# Side-chain swaps in a minibinder against CcmA

An arginine on a strand of the target draws three acidic side chains of the starting binder into salt bridges, next to a patch of hydrophobic residues. The target is the cell shape determination protein CcmA from the Cyanobacteriota/Melainabacteria group, possibly a single domain of it, and the binder has 75 residues. All structures and outcomes here are computed predictions, untested by experiment.

Target sequence: MGLFDAFAHNPNRPVLLGGVESIIGENARFKGELHSQSSISINGEYEGKVSAEGDVIISQTGKVTGEIVGGNVFISGRVDGNIQAKQTLELAKSGRVHGDLSGGKIVIEEGSTYQGRVSVNAEQPSTPEF

Starting binder: SEEEEEEEGGYLFLSEEDLKKLLEKMEEAREKGEVELFMKYADRFNDYMEKSPTNNRYMSKIIQVMTEMKEEMAQ

Predicted complex (target, then binder):
């Protein structure tokens, strides 16, 4: 029964976060460029570029100013800047984003706050925006 | 074509009704296979979203329709 800690607080996504290798903690403040060949989780303040070949998770306590690039990108916190997901970009109900969103699939939950331009299918610009 | 000139009048506060009407037009264009018209409405949606933040339900529905249309075109 070691599973309850992961389920007691989370929505229905603990299995989507497997394999996170780089974590910025709640009380951390970073500036610069961070790249991971796997996944990155931002729970504190970050200014600059966050780039992962895997998933990027901005938790509810996370605040990023700058650029985010990842495979799937999940945002529950605050982002000021541009976000590029190669696959799915999901802005959760608690999320607040100002900037441009691009991804193969973009899901914005009702309740989130967003301002900026949305571009679906960022890999090939057959048309500028959908 | 004459109705298009009102689209260039100054930036106005985004209303829930404006987004609802835009969603309805996008869904109609999608059902009819009018891809160029759909893209025009998607561009207008983006113009609205650049002007002010919003959190209403029609934003999420419009983005869902844009994603679905892209998936249909990527066959």
């Amino acid at each position: 029964m070691g599973l309850f800690d992961a389920f007691a607080h989370n929505p229905n996504r603990p299995v989507l976060l497997g394999g996170v290798e780089s974590i910025i903690g709640e009380n951390a403040r970073f500036k610069g460029e961070l790249h991971s060949q796997s996944s990155i989780s931002i729970n504190g303040e970050y200014e600059g570029k966050v780039s992962a070949e895997g998933d990027v998770i901005i938790s509810q306590t996370g605040k990023v100013t700058g650029e985010i690039v990842g495979g799937n990108v999940f945002i529950s916190g605050r982002v000021d800047g541009n976000i590029q997901a190669k696959q799915t970009l999901e802005l959760a109900k608690s999320g607040r984003v100002h900037g441009d969103l691009s991804g193969g699939k973009i899901v914005i939950e009702e309740g989130s706050t967003y301002q900026g331009r949305v571009s679906v299918n960022a890999e090939q610009p057959s048309t500028p925006e959908f | 074509s004459e109705e298009e000139e009102e689209e260039e009048g100054g930036y106005l506060f985004l209303s829930e009704e404006d987004l609802k009407k835009l969603l309805e037009k996008m869904e109609e264009a999608r059902e009819k296979g009018e891809v160029e018209l759909f893209m025009k409405y998607a561009d207008r949606f983006n113009d609205y979203m650049e002007k002010s933040p919003t959190n209403n339900r029609y934003m999420s529905k419009i983005i869902q329709v844009m994603t679905e249309m892209k998936e249909e075109m990527a066959q």

## Trial 1: p.Asp43Pro

Binder Asp43, in helix 2, forms a salt bridge with target Arg117. The proline variant shows far poorer predicted binding and cannot be placed reliably. Proline removes the charge and, lacking an amide hydrogen, probably disrupts the helix.

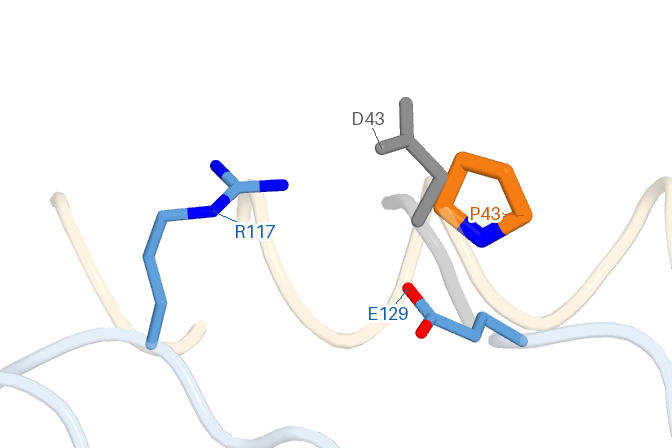
The p.Asp43Pro swap, with the old side chain gray, the new one orange, and target Arg117 and Glu129 blue. Here and below, any dashes link polar atoms that lie close in one sampled model; the text follows the consensus of the predictions, so the two can differ.

## Trial 2: p.Glu50Gln, p.Met59Gly, p.Ile63Tyr

Binder Glu50, in helix 2, pairs with target Arg117, touches Gly116 and hydrogen-bonds through its backbone to Gln115. In helix 3, Met59 rests on target Ile108 and Tyr114, and Ile63 on target Ile106, Ile108 and Val118. Predicted binding deteriorates sharply versus the starting design, leaving no dependable pose. Lost charge, lost packing and crowding by tyrosine could each contribute.

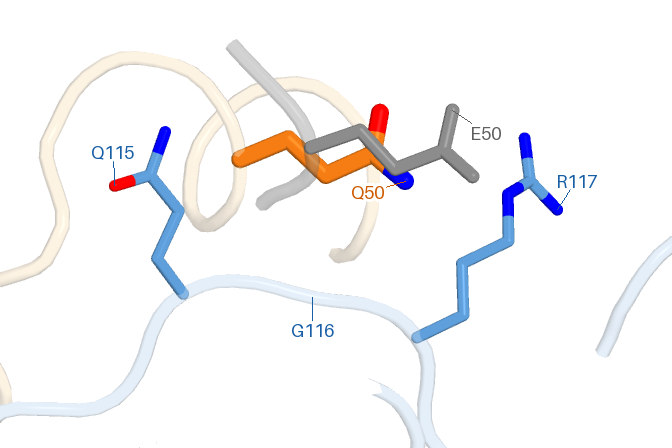
The p.Glu50Gln swap with target Gln115, Gly116 and Arg117.

## Trial 3: p.Met73Leu

Binder Met73, in helix 3, has no lasting target contact. Compared with the starting design, the leucine variant is predicted to bind better, and it is carried forward. Leu73 meets target Thr127, Pro128 and Phe130. Binder Val35 and Met39 also gain contact with that proline, and binder Phe38 with that phenylalanine. The less flexible leucine may help form a hydrophobic seat for the target's tail.

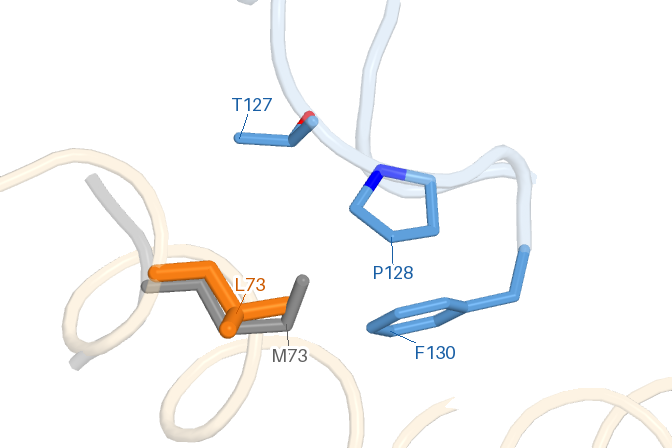
The p.Met73Leu swap with target Thr127, Pro128 and Phe130.

## Trial 4: p.Glu50Asp, p.Arg57Tyr, p.Met66Lys

Binder Glu50 pairs with target Arg117 while lying near the like-charged Asp100. In helix 3, Arg57 touches target Glu110 and Met66 touches target Phe130. With these swaps, affinity is expected to fall steeply, and the pose becomes uncertain. Aspartate may be too short, tyrosine gives up a complementary charge, and lysine brings charge to a hydrophobic contact.

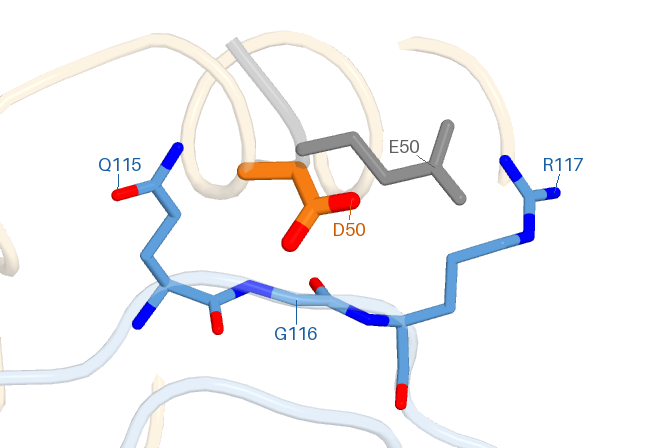
The p.Glu50Asp swap with target Gln115, Gly116 and Arg117, the variant overlaid on the earlier pose.

## Trial 5: p.Ala42Leu, p.Glu71Val

Binder Ala42, in helix 2, lies against target Phe130, while Glu71, in helix 3, grazes target Lys105. The variant shows much poorer predicted binding, with no trustworthy placement. Leucine may crowd the aromatic ring, or valine may weaken its helix.

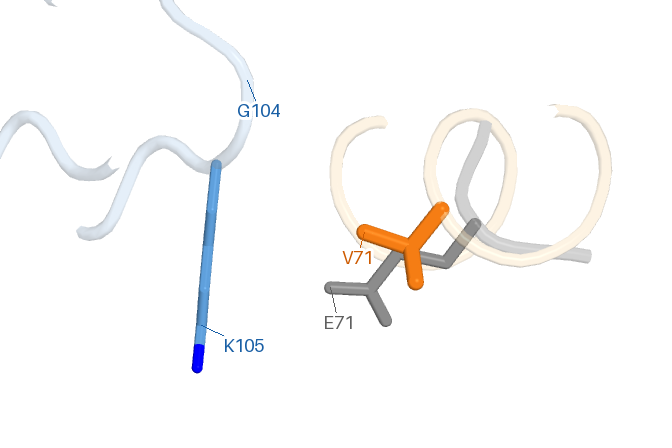
The p.Glu71Val swap with target Gly104 and Lys105.

## Trial 6: p.Phe38Leu, p.Pro53Ser

Binder Phe38, in helix 2, contacts target Phe130, and loop residue Pro53 contacts target Gln115. Modelled binding deteriorates greatly versus the best design so far. No clear pose emerges, so lost aromatic packing and a looser loop remain only possible causes.

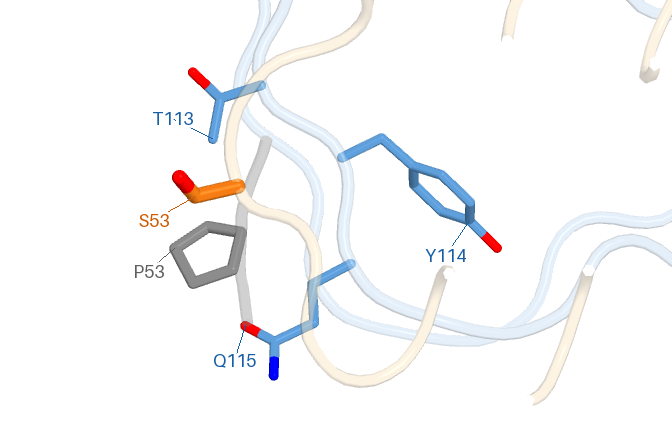
The p.Pro53Ser swap with target Thr113, Tyr114 and Gln115.

## Trial 7: p.Ile63Leu, p.Lys70Gln

Binder Ile63 covers target Ile106, Ile108 and Val118. Further along helix 3, Lys70 touches target Val120 and Phe130 and hydrogen-bonds to the Pro128 backbone. Against the best design so far, the variant's computed binding is judged far worse, and its contacts are unresolved. Leucine's different branching may suit the patch poorly, although the swaps are not separated.

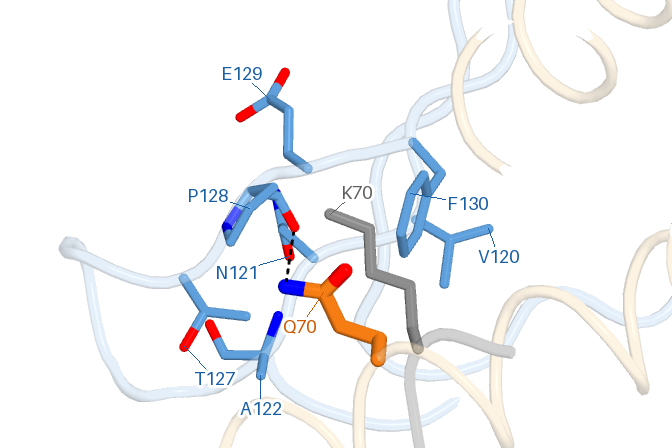
The p.Lys70Gln swap with target residues including Val120, Pro128 and Phe130.

## Trial 8: p.Glu50Trp, p.Thr54Val, p.Lys70Met

Binder Glu50 pairs with target Arg117, loop residue Thr54 bonds backbone to backbone with target Tyr114, and Lys70 bonds to target Pro128. With all three replaced, predicted affinity drops heavily and no reliable complex forms. Losing the salt bridge and polar side chains is a plausible cause.

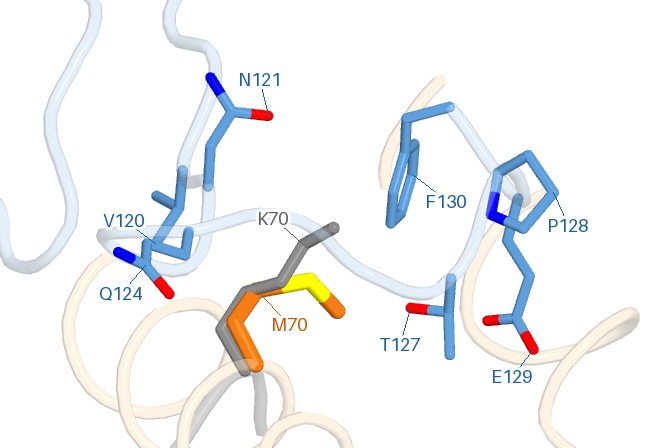
The p.Lys70Met swap with target residues including Val120, Pro128 and Phe130.

## Trial 9: p.Leu73Phe

Binder Leu73 sits against target Thr127, Pro128 and Phe130. The phenylalanine variant shows poorer predicted binding, so leucine stays. Phe73 keeps no stable target contact, binder Val35 and Met39 lose target Pro128, and binder Ser60 loses target Ile108. The ring is probably too bulky to let the tail settle.

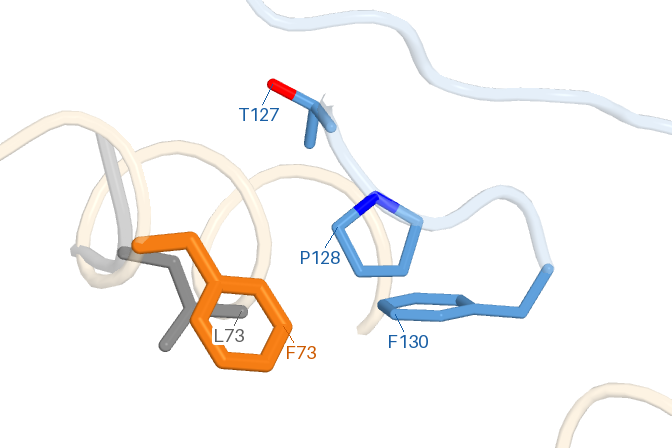
The p.Leu73Phe swap with target Thr127, Pro128 and Phe130.

## Trial 10: p.Ile63Val

Binder Ile63 contacts target Ile106, Ile108 and Val118. With valine, predicted binding improves over the best design so far, and the swap is kept. Val63 retains all three partners, while binder Ser60 loses target Ile108 and binder Ala74 loses target Gln124. The contacts do not explain the gain, though a smaller β-branched side chain may fit more easily.

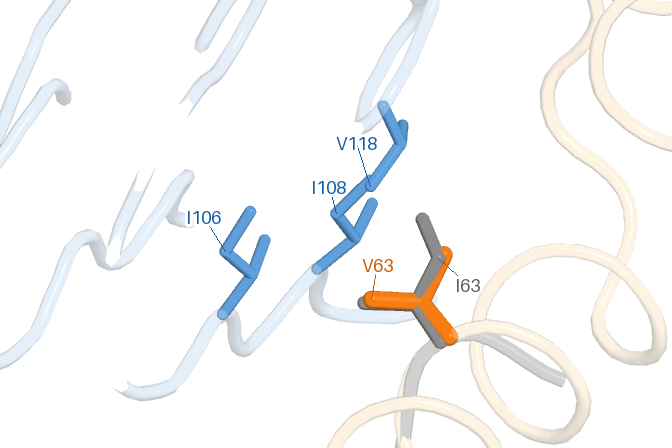
The p.Ile63Val swap with target Ile106, Ile108 and Val118.

## Trial 11: p.Pro53Glu, p.Thr54Glu, p.Val63Leu

Binder Pro53 touches target Gln115, Thr54 bonds to target Tyr114, and Val63 occupies the hydrophobic patch. Set against the best design so far, the variant is predicted to bind far worse.

Leu63 keeps the same partners and Glu53 touches target Thr113 and Gln115, but Glu54 disengages. Binder Arg57 loses target Glu110, and binder Thr67 loses its bond to target Ile106. New contacts from binder Asn55 and Ala74 to target Ser112 and Gln124, respectively, apparently cannot offset the lost backbone bonds.

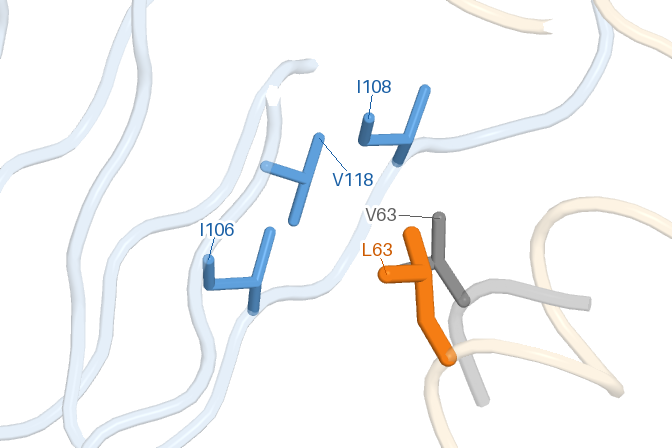
The p.Val63Leu swap with target Ile106, Ile108 and Val118.

## Trial 12: p.Met59Ile

Binder Met59 spans target Ile108 and Tyr114. With isoleucine, affinity is expected to stay about the same, and methionine is retained. Ile59 reaches only Ile108, but binder Asn55 now bonds to target Gly111 and binder Lys70 touches target Thr127, which may compensate.

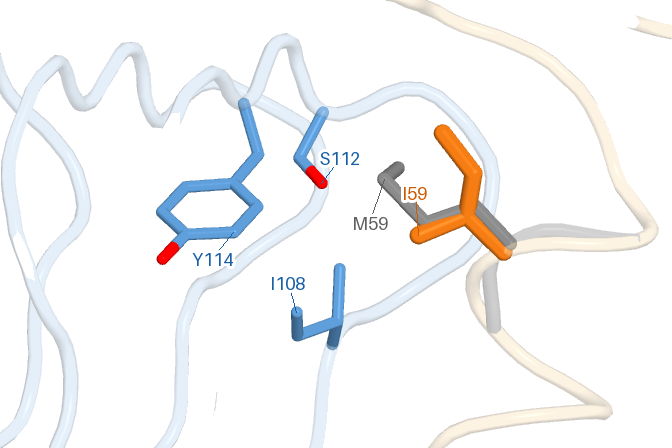
The p.Met59Ile swap with target Ile108, Ser112 and Tyr114.

## Trial 13: p.Met39Lys, p.Lys70Gln, p.Ala74Asn

At this stage, binder Met39 (helix 2) and Ala74 (helix 3) have no persistent target contact, and Lys70 touches target Val120 and bonds to its backbone. The variant shows better predicted binding and becomes the best design so far.

Binder Lys39 and Val35 meet target Phe130. Gln70 lies along target Val120, Asn121, Ala122 and Phe130 and bonds to the backbones of Pro128 and Phe130, while Asn74 bonds to the backbone of target Glu123. Together the swaps seem to secure the tail, outweighing the loss of binder Asp43's salt bridge to target Arg117.

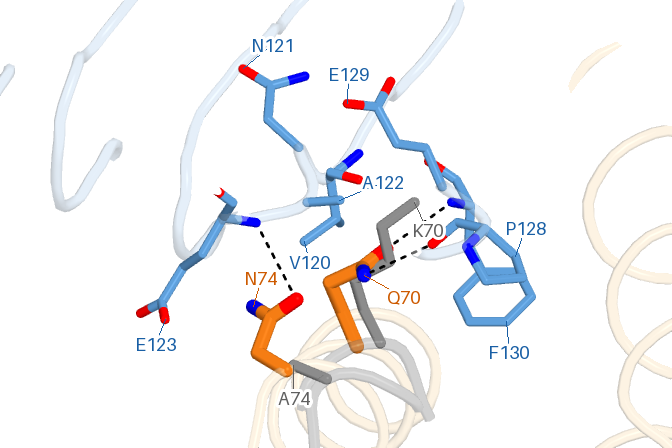
The p.Lys70Gln and p.Ala74Asn swaps with target residues including Val120, Glu123, Pro128 and Phe130.

## Trial 14: p.Glu50Pro, p.Met69Phe

Binder Glu50 engages target Gln115, Gly116 and Arg117, and Met69, in helix 3, touches target Phe130. Computed binding deteriorates severely versus the best design so far.

Phe69 still meets Phe130, but Pro50 comes away from the target. Binder Met49 loses target Tyr114 and Gly116, and binder Pro53 loses target Gln115, while the loop gains contacts with target Glu109 and Gly111. Proline probably distorts the end of helix 2, though it is not tested alone.

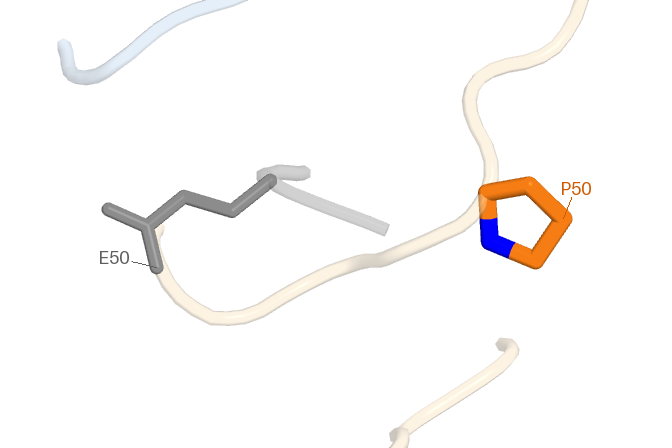
The p.Glu50Pro swap, with the old binder overlaid on the new pose and no target residue drawn.

## Trial 15: p.Thr54Asn, p.Thr67Asn

Binder Thr54 shares a backbone bond with target Tyr114. Thr67, in helix 3, touches target Lys105 and bonds to the Ile106 backbone. Against the best design so far, the variant's predicted binding is judged better, and both swaps are kept.

The asparagines preserve these contacts, Asn67 adds packing against Ile106, and binder Gln70 gains target Glu129. Asparagine may suit the loop's shape or reach the strand more comfortably, but neither swap can be credited alone.

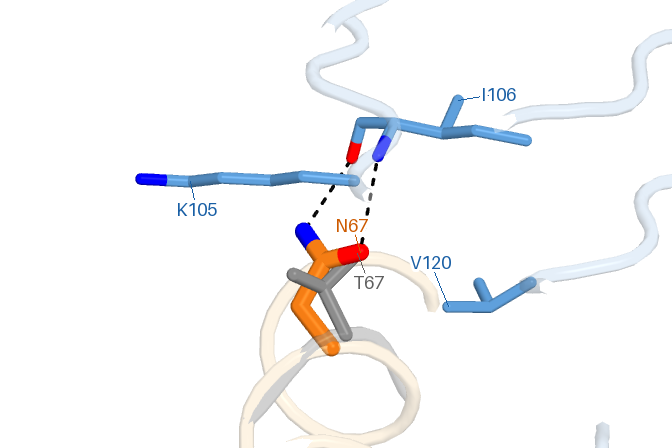
The p.Thr67Asn swap with target Lys105, Ile106 and Val120.

## Trial 16: p.Glu50Lys, p.Ser52Pro, p.Arg57Trp

Binder Glu50 pairs with target Arg117, loop residue Ser52 brushes target Tyr114 and Gln115, and Arg57 touches target Glu110. With these swaps, affinity is expected to decrease greatly, and the binder has no convincing position. Lysine may repel Arg117, proline may strain the loop, and tryptophan removes a favorable charge.

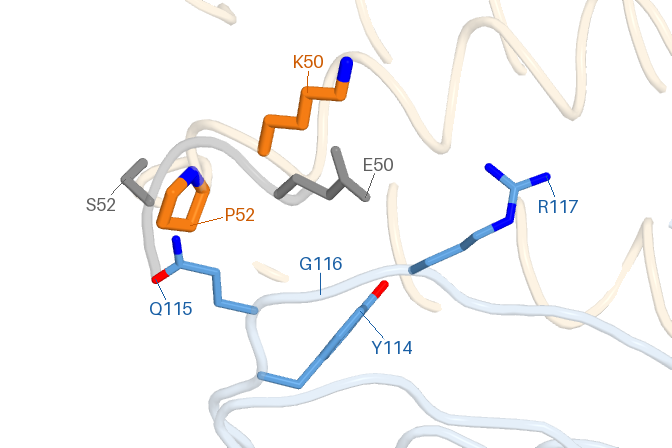
The p.Glu50Lys and p.Ser52Pro swaps with target Tyr114, Gln115, Gly116 and Arg117.

## The resulting design and the target's preferences

The best design overall comes from trial 15 and is predicted to bind far better than the start, with a confidently modelled interface. It carries p.Met39Lys, p.Thr54Asn, p.Ile63Val, p.Thr67Asn, p.Lys70Gln, p.Met73Leu and p.Ala74Asn.

Final binder: SEEEEEEEGGYLFLSEEDLKKLLEKMEEAREKGEVELFKKYADRFNDYMEKSPNNNRYMSKIVQVMNEMQEELNQ

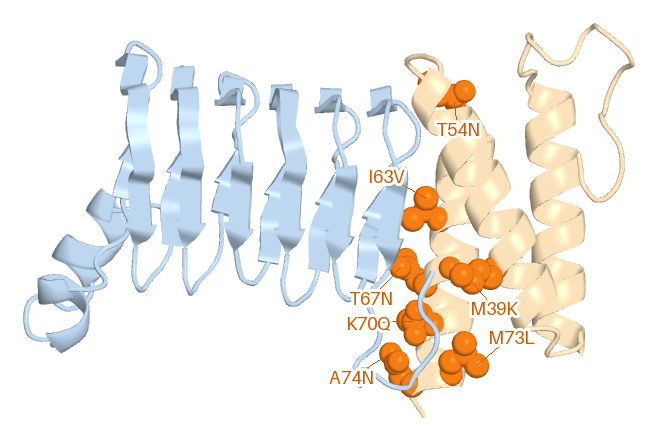
The final complex, with the target pale blue, the binder pale orange, and side chains that differ from the start as orange spheres.

Along the target's strands, the predictions favor acidic binder residues at 47 and 50 facing target Arg117, and hydrogen bonds to the target backbone from binder positions 46, 49, 54 and 67. The hydrophobic patch is best served by a small β-branched valine at binder position 63, with methionine or isoleucine at 59.

At the target's tail, they favor a seat for Phe130 built from binder Val35, Phe38, Lys39, Met66, Met69 and Leu73, with amide side chains at 70 and 74, positions that bond to the tail's backbone.

They disfavor proline in binder helix 2 and an aromatic ring at 73. Replacing Glu50 or Pro53, or placing leucine or tyrosine at 63, also looks risky, although that evidence comes only from combined swaps.